# Substitutions in a helical minibinder against acyloxyacyl hydrolase

The target was acyloxyacyl hydrolase from a Betaproteobacteria bacterium, possibly a single domain of it: MSFSRGTVAAILLAGASSALAAEPELGVSVARSFDAHETDILRLTYRRSLEPHGGAQWWPQQLQLGASVWRVPDLGGVTRRFDVNVTPVWRSETDFGGAAKGYVEAGLGVYLLSHSIHNDTNRLPTSLEFGSHLGAGVLLDPRLSVGLAVQHISNAGIKQPNGGINLYMLTTSYRF

The starting design was a 64-residue minibinder: MTLAEVMYALAQIIYEDHMADIREVEKDAGDPENKELLKILYGQAKIMELVLKVMDDVIKEENQ

This is the structural model for those sequences.
């Protein structure tokens, strides 16, 4: 199966290159739970800028489409799931006296989480999750940024119980 | 295929798996627990459909 994984990665990277006809932002994130869930996530993000609705400052500045692969513990090993998410992002960028630039952001998105990819008879079912994150970072130049975030992903009480997963996240992003 | 189109296709796979789960629960819809579960699953499907709609709108704007 190693060949098919490399093929999927290559297709995603080629698709990302084709999607960059306007000033989109591409990001790669790695995340790890800091609770007992022992979950790792690799995420690819595509963001576009949004026009303020009626000039309102409460309107999100970006819309994110994301896709992630999750590595989750299972009996005797690990299993994998993938998500697709749509996440409005409220972002503020600032110029620290012209010497350095940074950002802070918050997001609240809807996450569609797949069945387990490798499961046999004990498949984890699909689920609808919500992800909230708070992040901050630096712009290394006008196009390239690196940042850290914390994320909480849960069903927000749609089903009982509502446990959720808490994650640290490292992101590198590029604006075209 | 653009990145947005690939992500949309992945979302469609998740949605179809969810609809398959609904169809399995519907086979025993007389069970009161399944009736309550179906309400939740139908609501989730509607939200998934909204997510797909938003993604489709992004793709259409990219093709202009």
């Amino acid at each position: 199966m190693s060949f098919s994984r490399g093929t999927v990665a290559a297709i995603l990277l080629a698709g990302a290159s084709s999607a960059l006809a306007a000033e989109p932002e591409l990001g790669v994130s790695v995340a790890r739970s800091f609770d007992a869930h022992e979950t790792d996530i690799l995420r690819l993000t595509y963001r576009r800028s949004l026009e303020p609705h009626g000039g309102a400052q409460w309107w999100p500045q970006q819309l994110q489409l994301g896709a992630s692969v999750w590595r989750v513990p299972d009996l005797g090993g690990v299993t994998r799931r993938f998500d697709v998410n749509v996440t409005p992002v409220w972002r503020s960028e600032t110029d620290f006296g012209g010497a350095a630039k940074g950002y802070v952001e918050a997001g609240l998105g809807v996450y569609l989480l797949s069945h387990s990819i490798h499961n046999d008879t004990n498949r984890l079912p699909t689920s609808l999750e919500f992800g909230s994150h708070l992040g901050a970072g630096v712009l290394l130049d006008p196009r390239l940024s690196v940042g850290l975030a914390v994320q909480h992903i849960s069903n927000a009480g749609i089903k009982q119980p509502n446990g959720g997963i808490n994650l640290y996240m490292l992101t590198t992003s590029y604006r075209f | 295929m653009t990145l947005a189109e690939v992500m949309y296709a992945l979302a469609q796979i998740i949605y179809e798996d969810h609809m398959a789960d609904i169809r399995e629960v519907e086979k025993d819809a007389g069970d009161p627990e399944n009736k309550e579960l179906l309400k939740i699953l139908y609501g989730q499907a509607k939200i998934m459909e909204l997510v797909l709609k938003v993604m489709d709108d992004v793709i259409k704007e990219e093709n202009q």

All structures and binding effects here were inferred by computation, not observed experimentally.

The site was a largely hydrophobic face of the target's β-strands, edged by polar loops. Binder helix 1 ran from target L44, past A67 and F82, to the loop residues H115 and T126. Helix 2 came back across target L128, L112, V86 and L65 to reach Y46.

## V6A/M7Q

In helix 1, binder V6 had no lasting target contact, while M7 lay against target L65, G66 and A67. The double mutant showed greatly reduced predicted binding, so the starting design remained the running best.

The binder shifted, and Q7 hydrogen-bonded to the backbone of target L44 and L65 while losing A67. Burying a polar amide may have cost more than those bonds returned, although V6A could also have contributed.

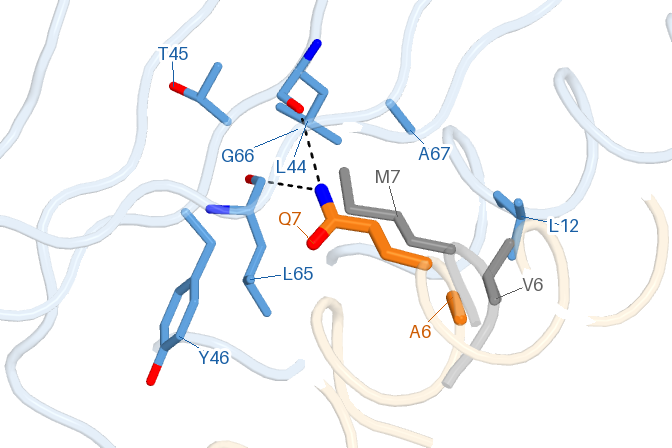
V6A/M7Q, with old side chains in gray, new ones in orange, and target residues including L44, L65, G66 and A67 in blue. Dashes in these pictures mark polar contacts in a single prediction; the description keeps to bonds found in a majority of the models.

## M48V

Binder M48 reached from helix 2 to target L112 and L128. The computed effect of valine here was strongly unfavorable.

The mutant could not be placed reliably on the target. Valine is shorter, β-branched and less comfortable in a helix, so it probably could not span the two leucines.

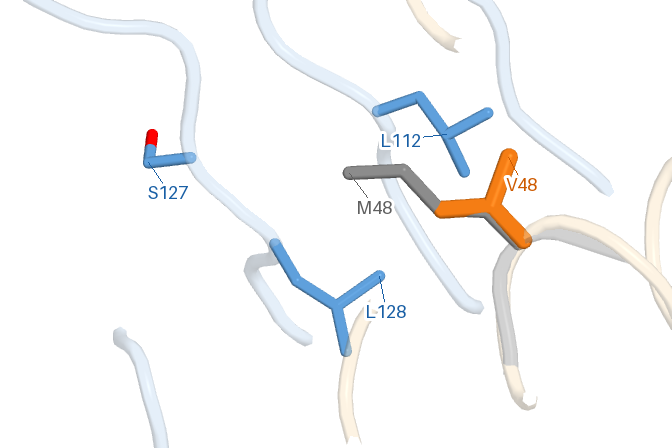
M48V laid onto the earlier pose, beside target L112, S127 and L128.

## M7F

This substitution put an aromatic ring where binder M7 met target L65, G66 and A67. The modelled interface was better than that of the running best, and M7F was carried forward.

F7 kept those contacts and added target L44. Because glycine has no side chain, target G66 probably left a shallow hollow that a flat, nonpolar ring covered well.

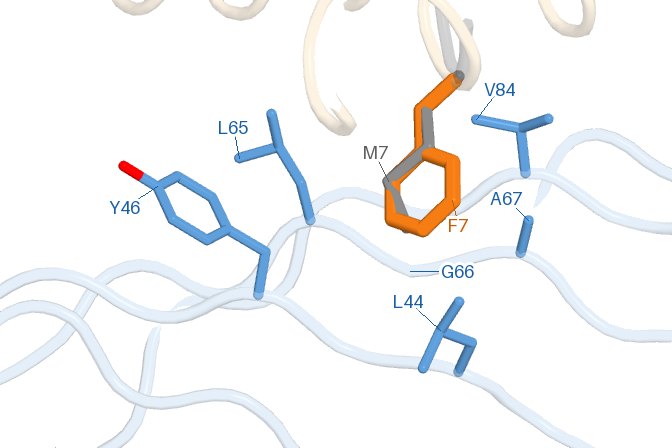
M7F among target L44, Y46, L65, G66, A67 and V84.

## F7P/V54F

Binder F7 now covered target L44 and L65 through A67, while V54 in helix 2 only grazed target L63 and V86. With both replaced, the binder was expected to bind far worse.

No dependable complex emerged. Proline lacks the backbone NH that a helix uses for hydrogen bonding and may have distorted helix 1, but crowding by F54 was also possible.

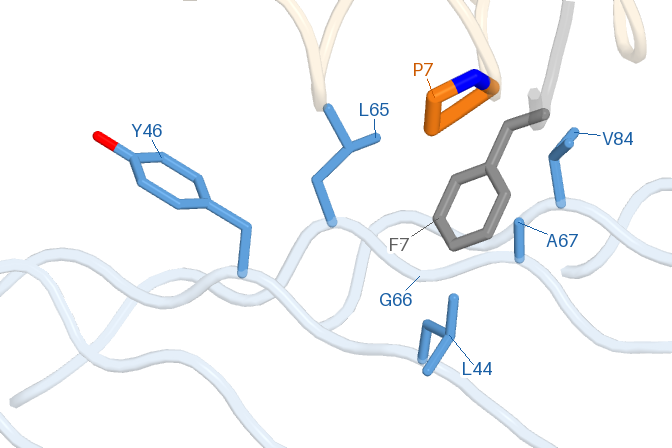
F7P with target L44, L65, G66, A67 and their neighbors.

## L10M

Binder L10, in helix 1, rested on target F82. The methionine mutant was predicted to be about as good a binder as the running best, and leucine stayed.

M10 retained target F82 and also reached A67. Its greater flexibility may have offset the extra contact, since a mobile side chain gives up more freedom on binding.

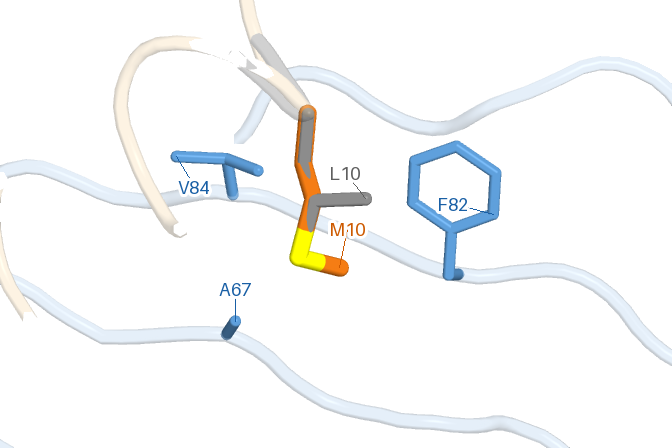
L10M near target A67, F82 and V84, with the old binder laid onto the new pose.

## I14M/D21L

In helix 1, binder I14 nestled among target F82 through V84 and L112 through S114, and D21 hydrogen-bonded to target H115. For this mutant, the computed interface was far weaker.

Its placement was uncertain. Leucine could not replace aspartate's hydrogen bond, and methionine may have fitted the pocket less snugly than isoleucine, but the two effects could not be separated.

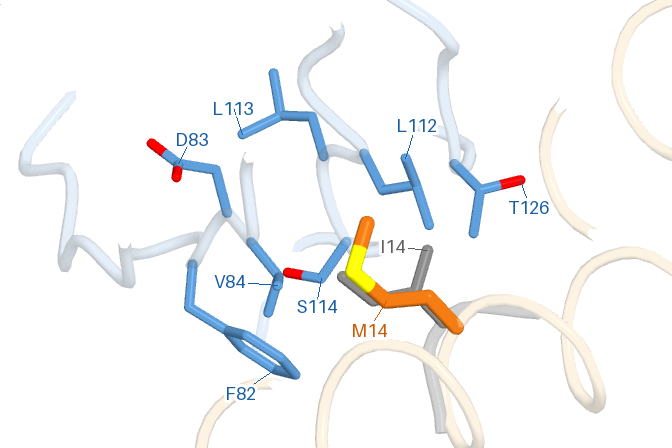
I14M laid onto the earlier pose, among target F82 through V84, L112 through S114, and T126.

## I14A/A20E

Here binder I14, between the target's F82 and L112 strands, was changed along with A20, a helix 1 residue with no persistent target partner. The mutant showed sharply reduced binding in the prediction.

A14 reached only target L112, E20 made no stable contact, and binder H18 lost its hydrogen bond to target T126. Binder L10, I13 and M48 picked up target V84, F82 and S127, respectively, without making up the difference. An underfilled pocket at position 14 seemed the likeliest cause, though this pair did not isolate it.

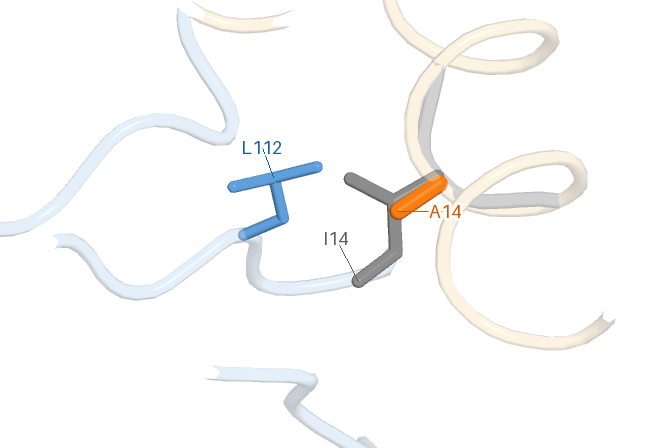
I14A beside target L112, with the old binder laid onto the new pose.

## F7L/E62K

Binder F7 lay over the patch around target G66, and E62, near the end of helix 2, leaned on and hydrogen-bonded to target Y46. The predicted effect of replacing both was highly unfavorable.

L7 held target L65 through A67 but lost L44, and K62 merely brushed target Y46 and R48. Hydrogen bonds appeared from binder D17 to target H115 and from binder E61 to target S18 and the A19 backbone. Losing the ring, putting a positive charge near target R48 in place of the Y46 bond, or both may have outweighed these gains.

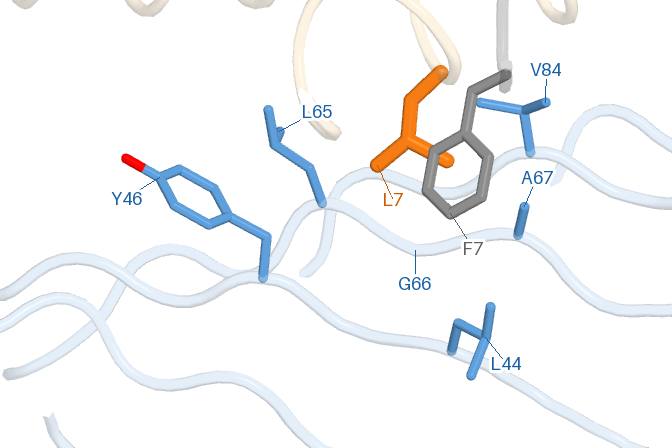
F7L against target L44, Y46, L65, G66, A67 and V84.

## M55W

Binder M55, in helix 2, sat against target L65, V84 and V86. With tryptophan there, the modelled interface was much worse than that of the running best.

No convincing bound arrangement was found. Tryptophan is also hydrophobic, but its large, rigid ring probably could not fit where methionine had bent between helix and sheet.

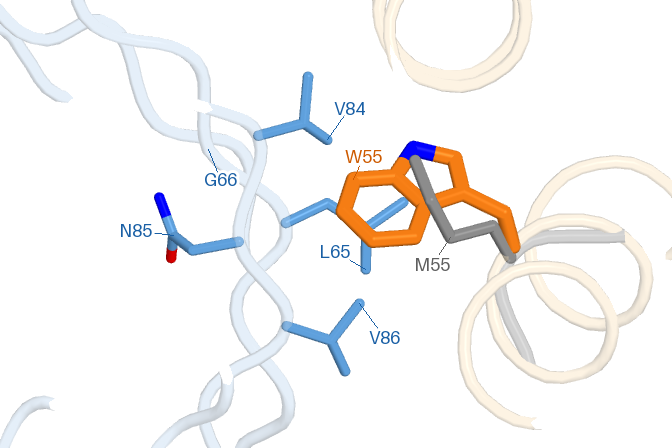
M55W laid onto the earlier pose, near target L65, G66 and V84 through V86.

## M48I/E61L

In helix 2, binder M48 bridged target L112 and L128, whereas E61 had no regular partner. With both substitutions in place, the binder was expected to bind much more weakly.

I48 kept target L112 but lost L128, and binder V51 lost target L112. L61 gained target L20, while binder L10, I47 and L50 gained target V84, V110 and I11, respectively. Together with M48V, this suggested that position 48 needed methionine's unbranched reach, though a cost from E61L could not be excluded.

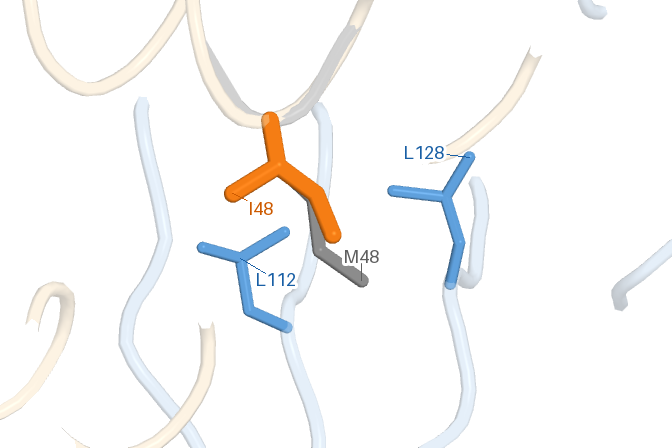
M48I beside target L112 and L128, with the old binder laid onto the new pose.

## L3S/D21T

Toward opposite ends of helix 1, binder L3 touched target L44 and Y46, and D21 hydrogen-bonded to target H115. This mutant was predicted to be a far worse binder than the running best.

Its position on the target was unresolved. Serine offers little hydrophobic surface and threonine lacks aspartate's charge, so either end of the helix may have loosened.

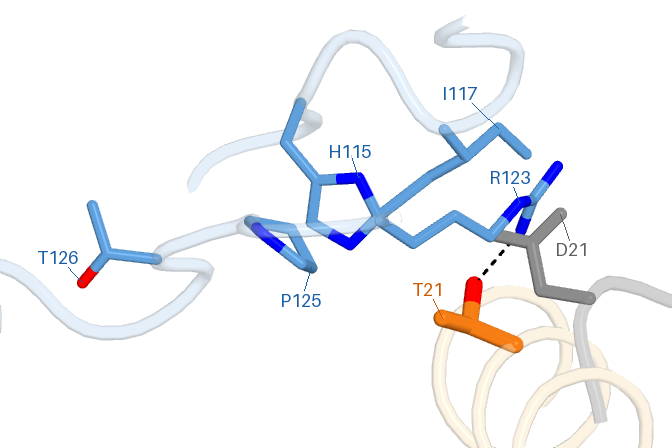
D21T with target H115, I117, R123, P125 and T126.

## D17L

Binder D17, in helix 1, lay against target H115. For the leucine mutant, computed binding was far poorer.

The binder moved, leaving L17 just skimming target T126. Binder L10 gained target V84, but L3 and F7 lost target L44, and I14 lost target L113. Aspartate beside the polar loop may have helped keep the whole helix aligned.

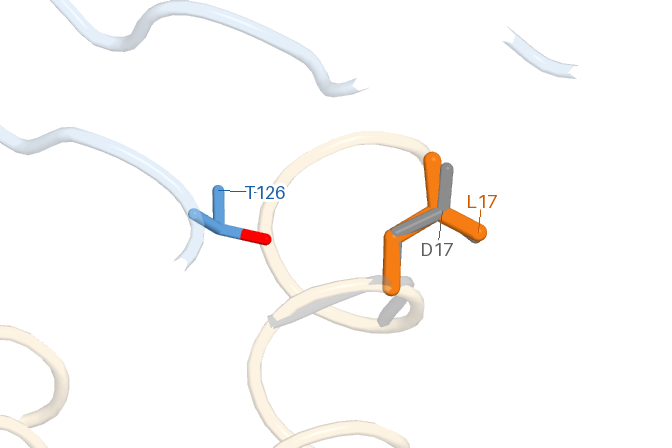
D17L near target T126, with the old binder laid onto the new pose.

## D31S/V51A

Binder D31 sat in a loop without sustained target contact, while V51 in helix 2 pressed against target V86, V110 and L112. The mutant showed improved predicted binding and became the running best, adding both substitutions to M7F.

A51 only lightly touched those residues and target L12, but binder I47 gained target V110 and binder V54 settled onto target V86. The smaller side chain may have let helix 2 sit closer. S31 made no lasting contact, though an effect through the loop remained possible because neither substitution was tested alone.

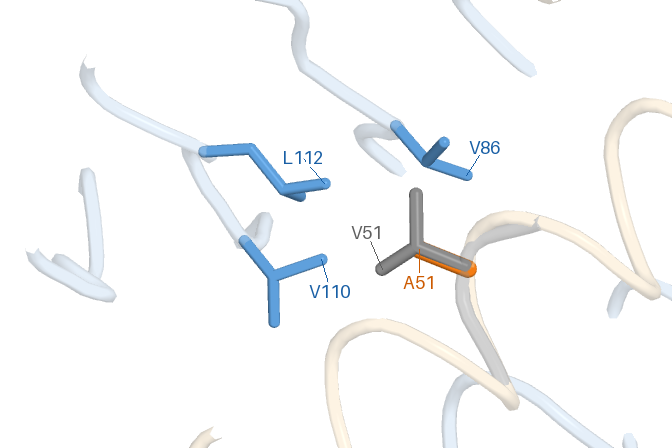
V51A facing target V86, V110 and L112, with the old binder laid onto the new pose.

## I14A

In the new running best, binder I14 contacted target F82, D83, L112 through S114, and T126. The modelled effect of alanine alone was very unfavorable.

The mutant had no well-defined binding position. This time the loss belonged to I14A, probably because a methyl group could not fill the space between the target's strands and loops.

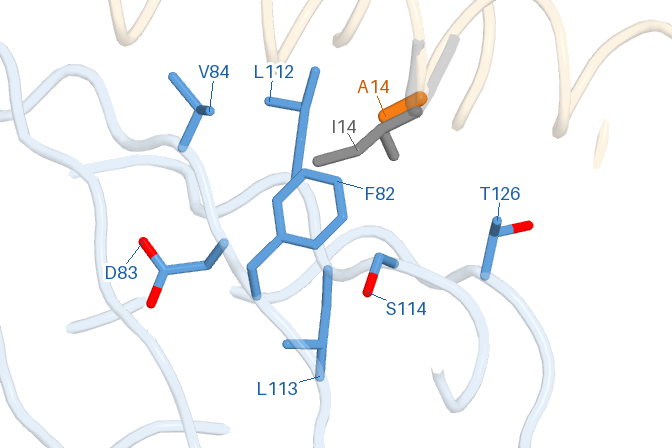
I14A laid onto the earlier pose, among target residues including F82, D83, L112 and T126.

## A11R

Binder A11, in helix 1, faced directly onto target V84. With arginine, the predicted interface fell far below that of the running best.

No trustworthy complex was obtained. A long, charged side chain probably found neither room nor enough polar partners over this hydrophobic stretch.

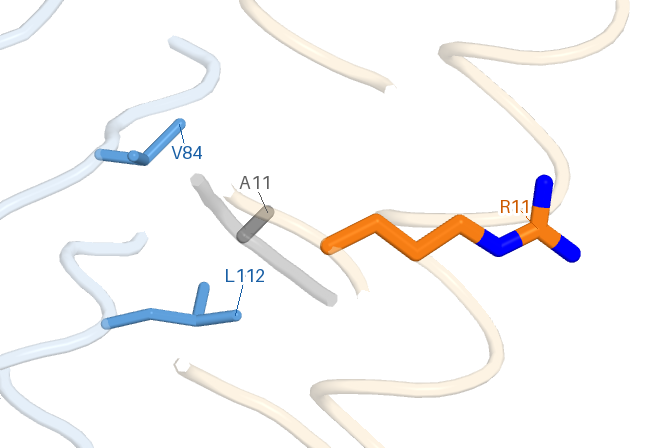
A11R laid onto the earlier pose, beside target V84 and L112.

## F7E/A51D

Binder F7 covered target L44 and L65 through A67, and A51 lay at the edge of contact with target L12, V86, V110 and L112. With acids at both positions, the binder was expected to bind far worse.

It could not be positioned with confidence. Either carboxylate would probably have had to shed water against a nonpolar surface, but their separate costs were unknown.

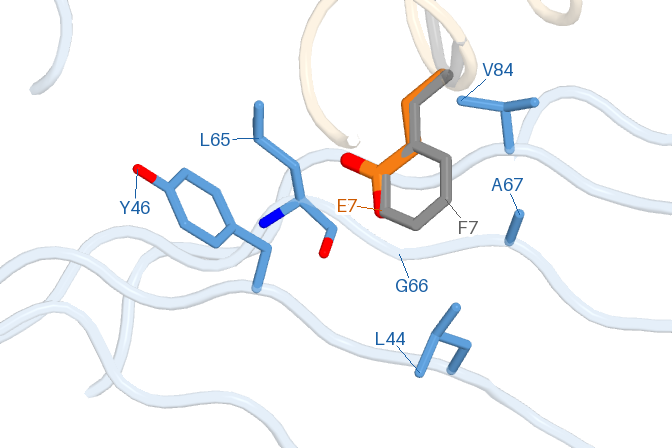
F7E laid onto the earlier pose, over target residues including L44, L65, G66 and A67.

## The final design and what the target favored

The overall best was M7F/D31S/V51A: MTLAEVFYALAQIIYEDHMADIREVEKDAGSPENKELLKILYGQAKIMELALKVMDDVIKEENQ

It was predicted to bind far better than the start, with a confidently modelled interface. Helix 2 also engaged the target's N-terminal region: binder I47 met target R5, L50 met A9, L12 and L13, V54 met L12 and A16, and V58 and E61 met L20. Binder I40 reached target I158 and K159, and binder E62 formed a salt bridge with target R48.

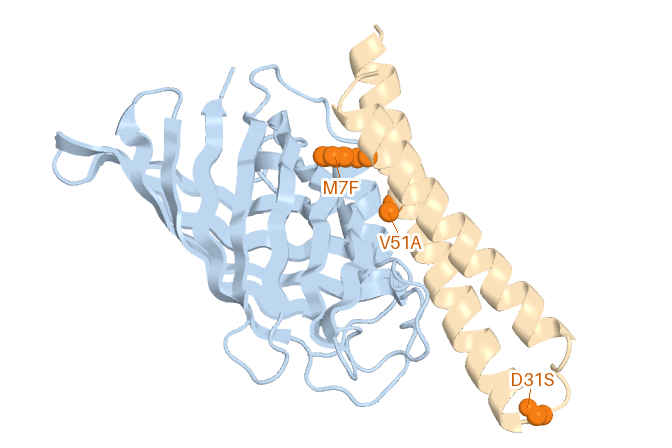
The final complex, with the target in pale blue, the binder in pale orange, and the M7F, D31S and V51A side chains as orange spheres.

The predictions favored a hydrophobic binder face with side chains sized to each spot. On helix 1, that meant phenylalanine at 7 over target G66, alanine at 11 against target V84, and isoleucine at 14 between target F82 and L112. Position 10 accepted leucine or methionine. On helix 2, they favored flexible methionines at 48 and 55, and a small alanine at 51, at least alongside S31.

Around that core, the best design kept binder L3 on target L44 and Y46, the polar binder residues D17, H18 and D21 toward target H115 and T126, and acidic binder E62 by target Y46 and R48. Of these, only D17 was tested alone.

The predictions disfavored alanine at 14, β-branching at 48, tryptophan at 55, arginine at 11 and leucine at 17. Paired substitutions also argued against proline or polar groups within the hydrophobic face. Several mutants gained contacts yet were predicted to bind far worse, so preserving the fit of the core appeared to matter more than adding contacts around it.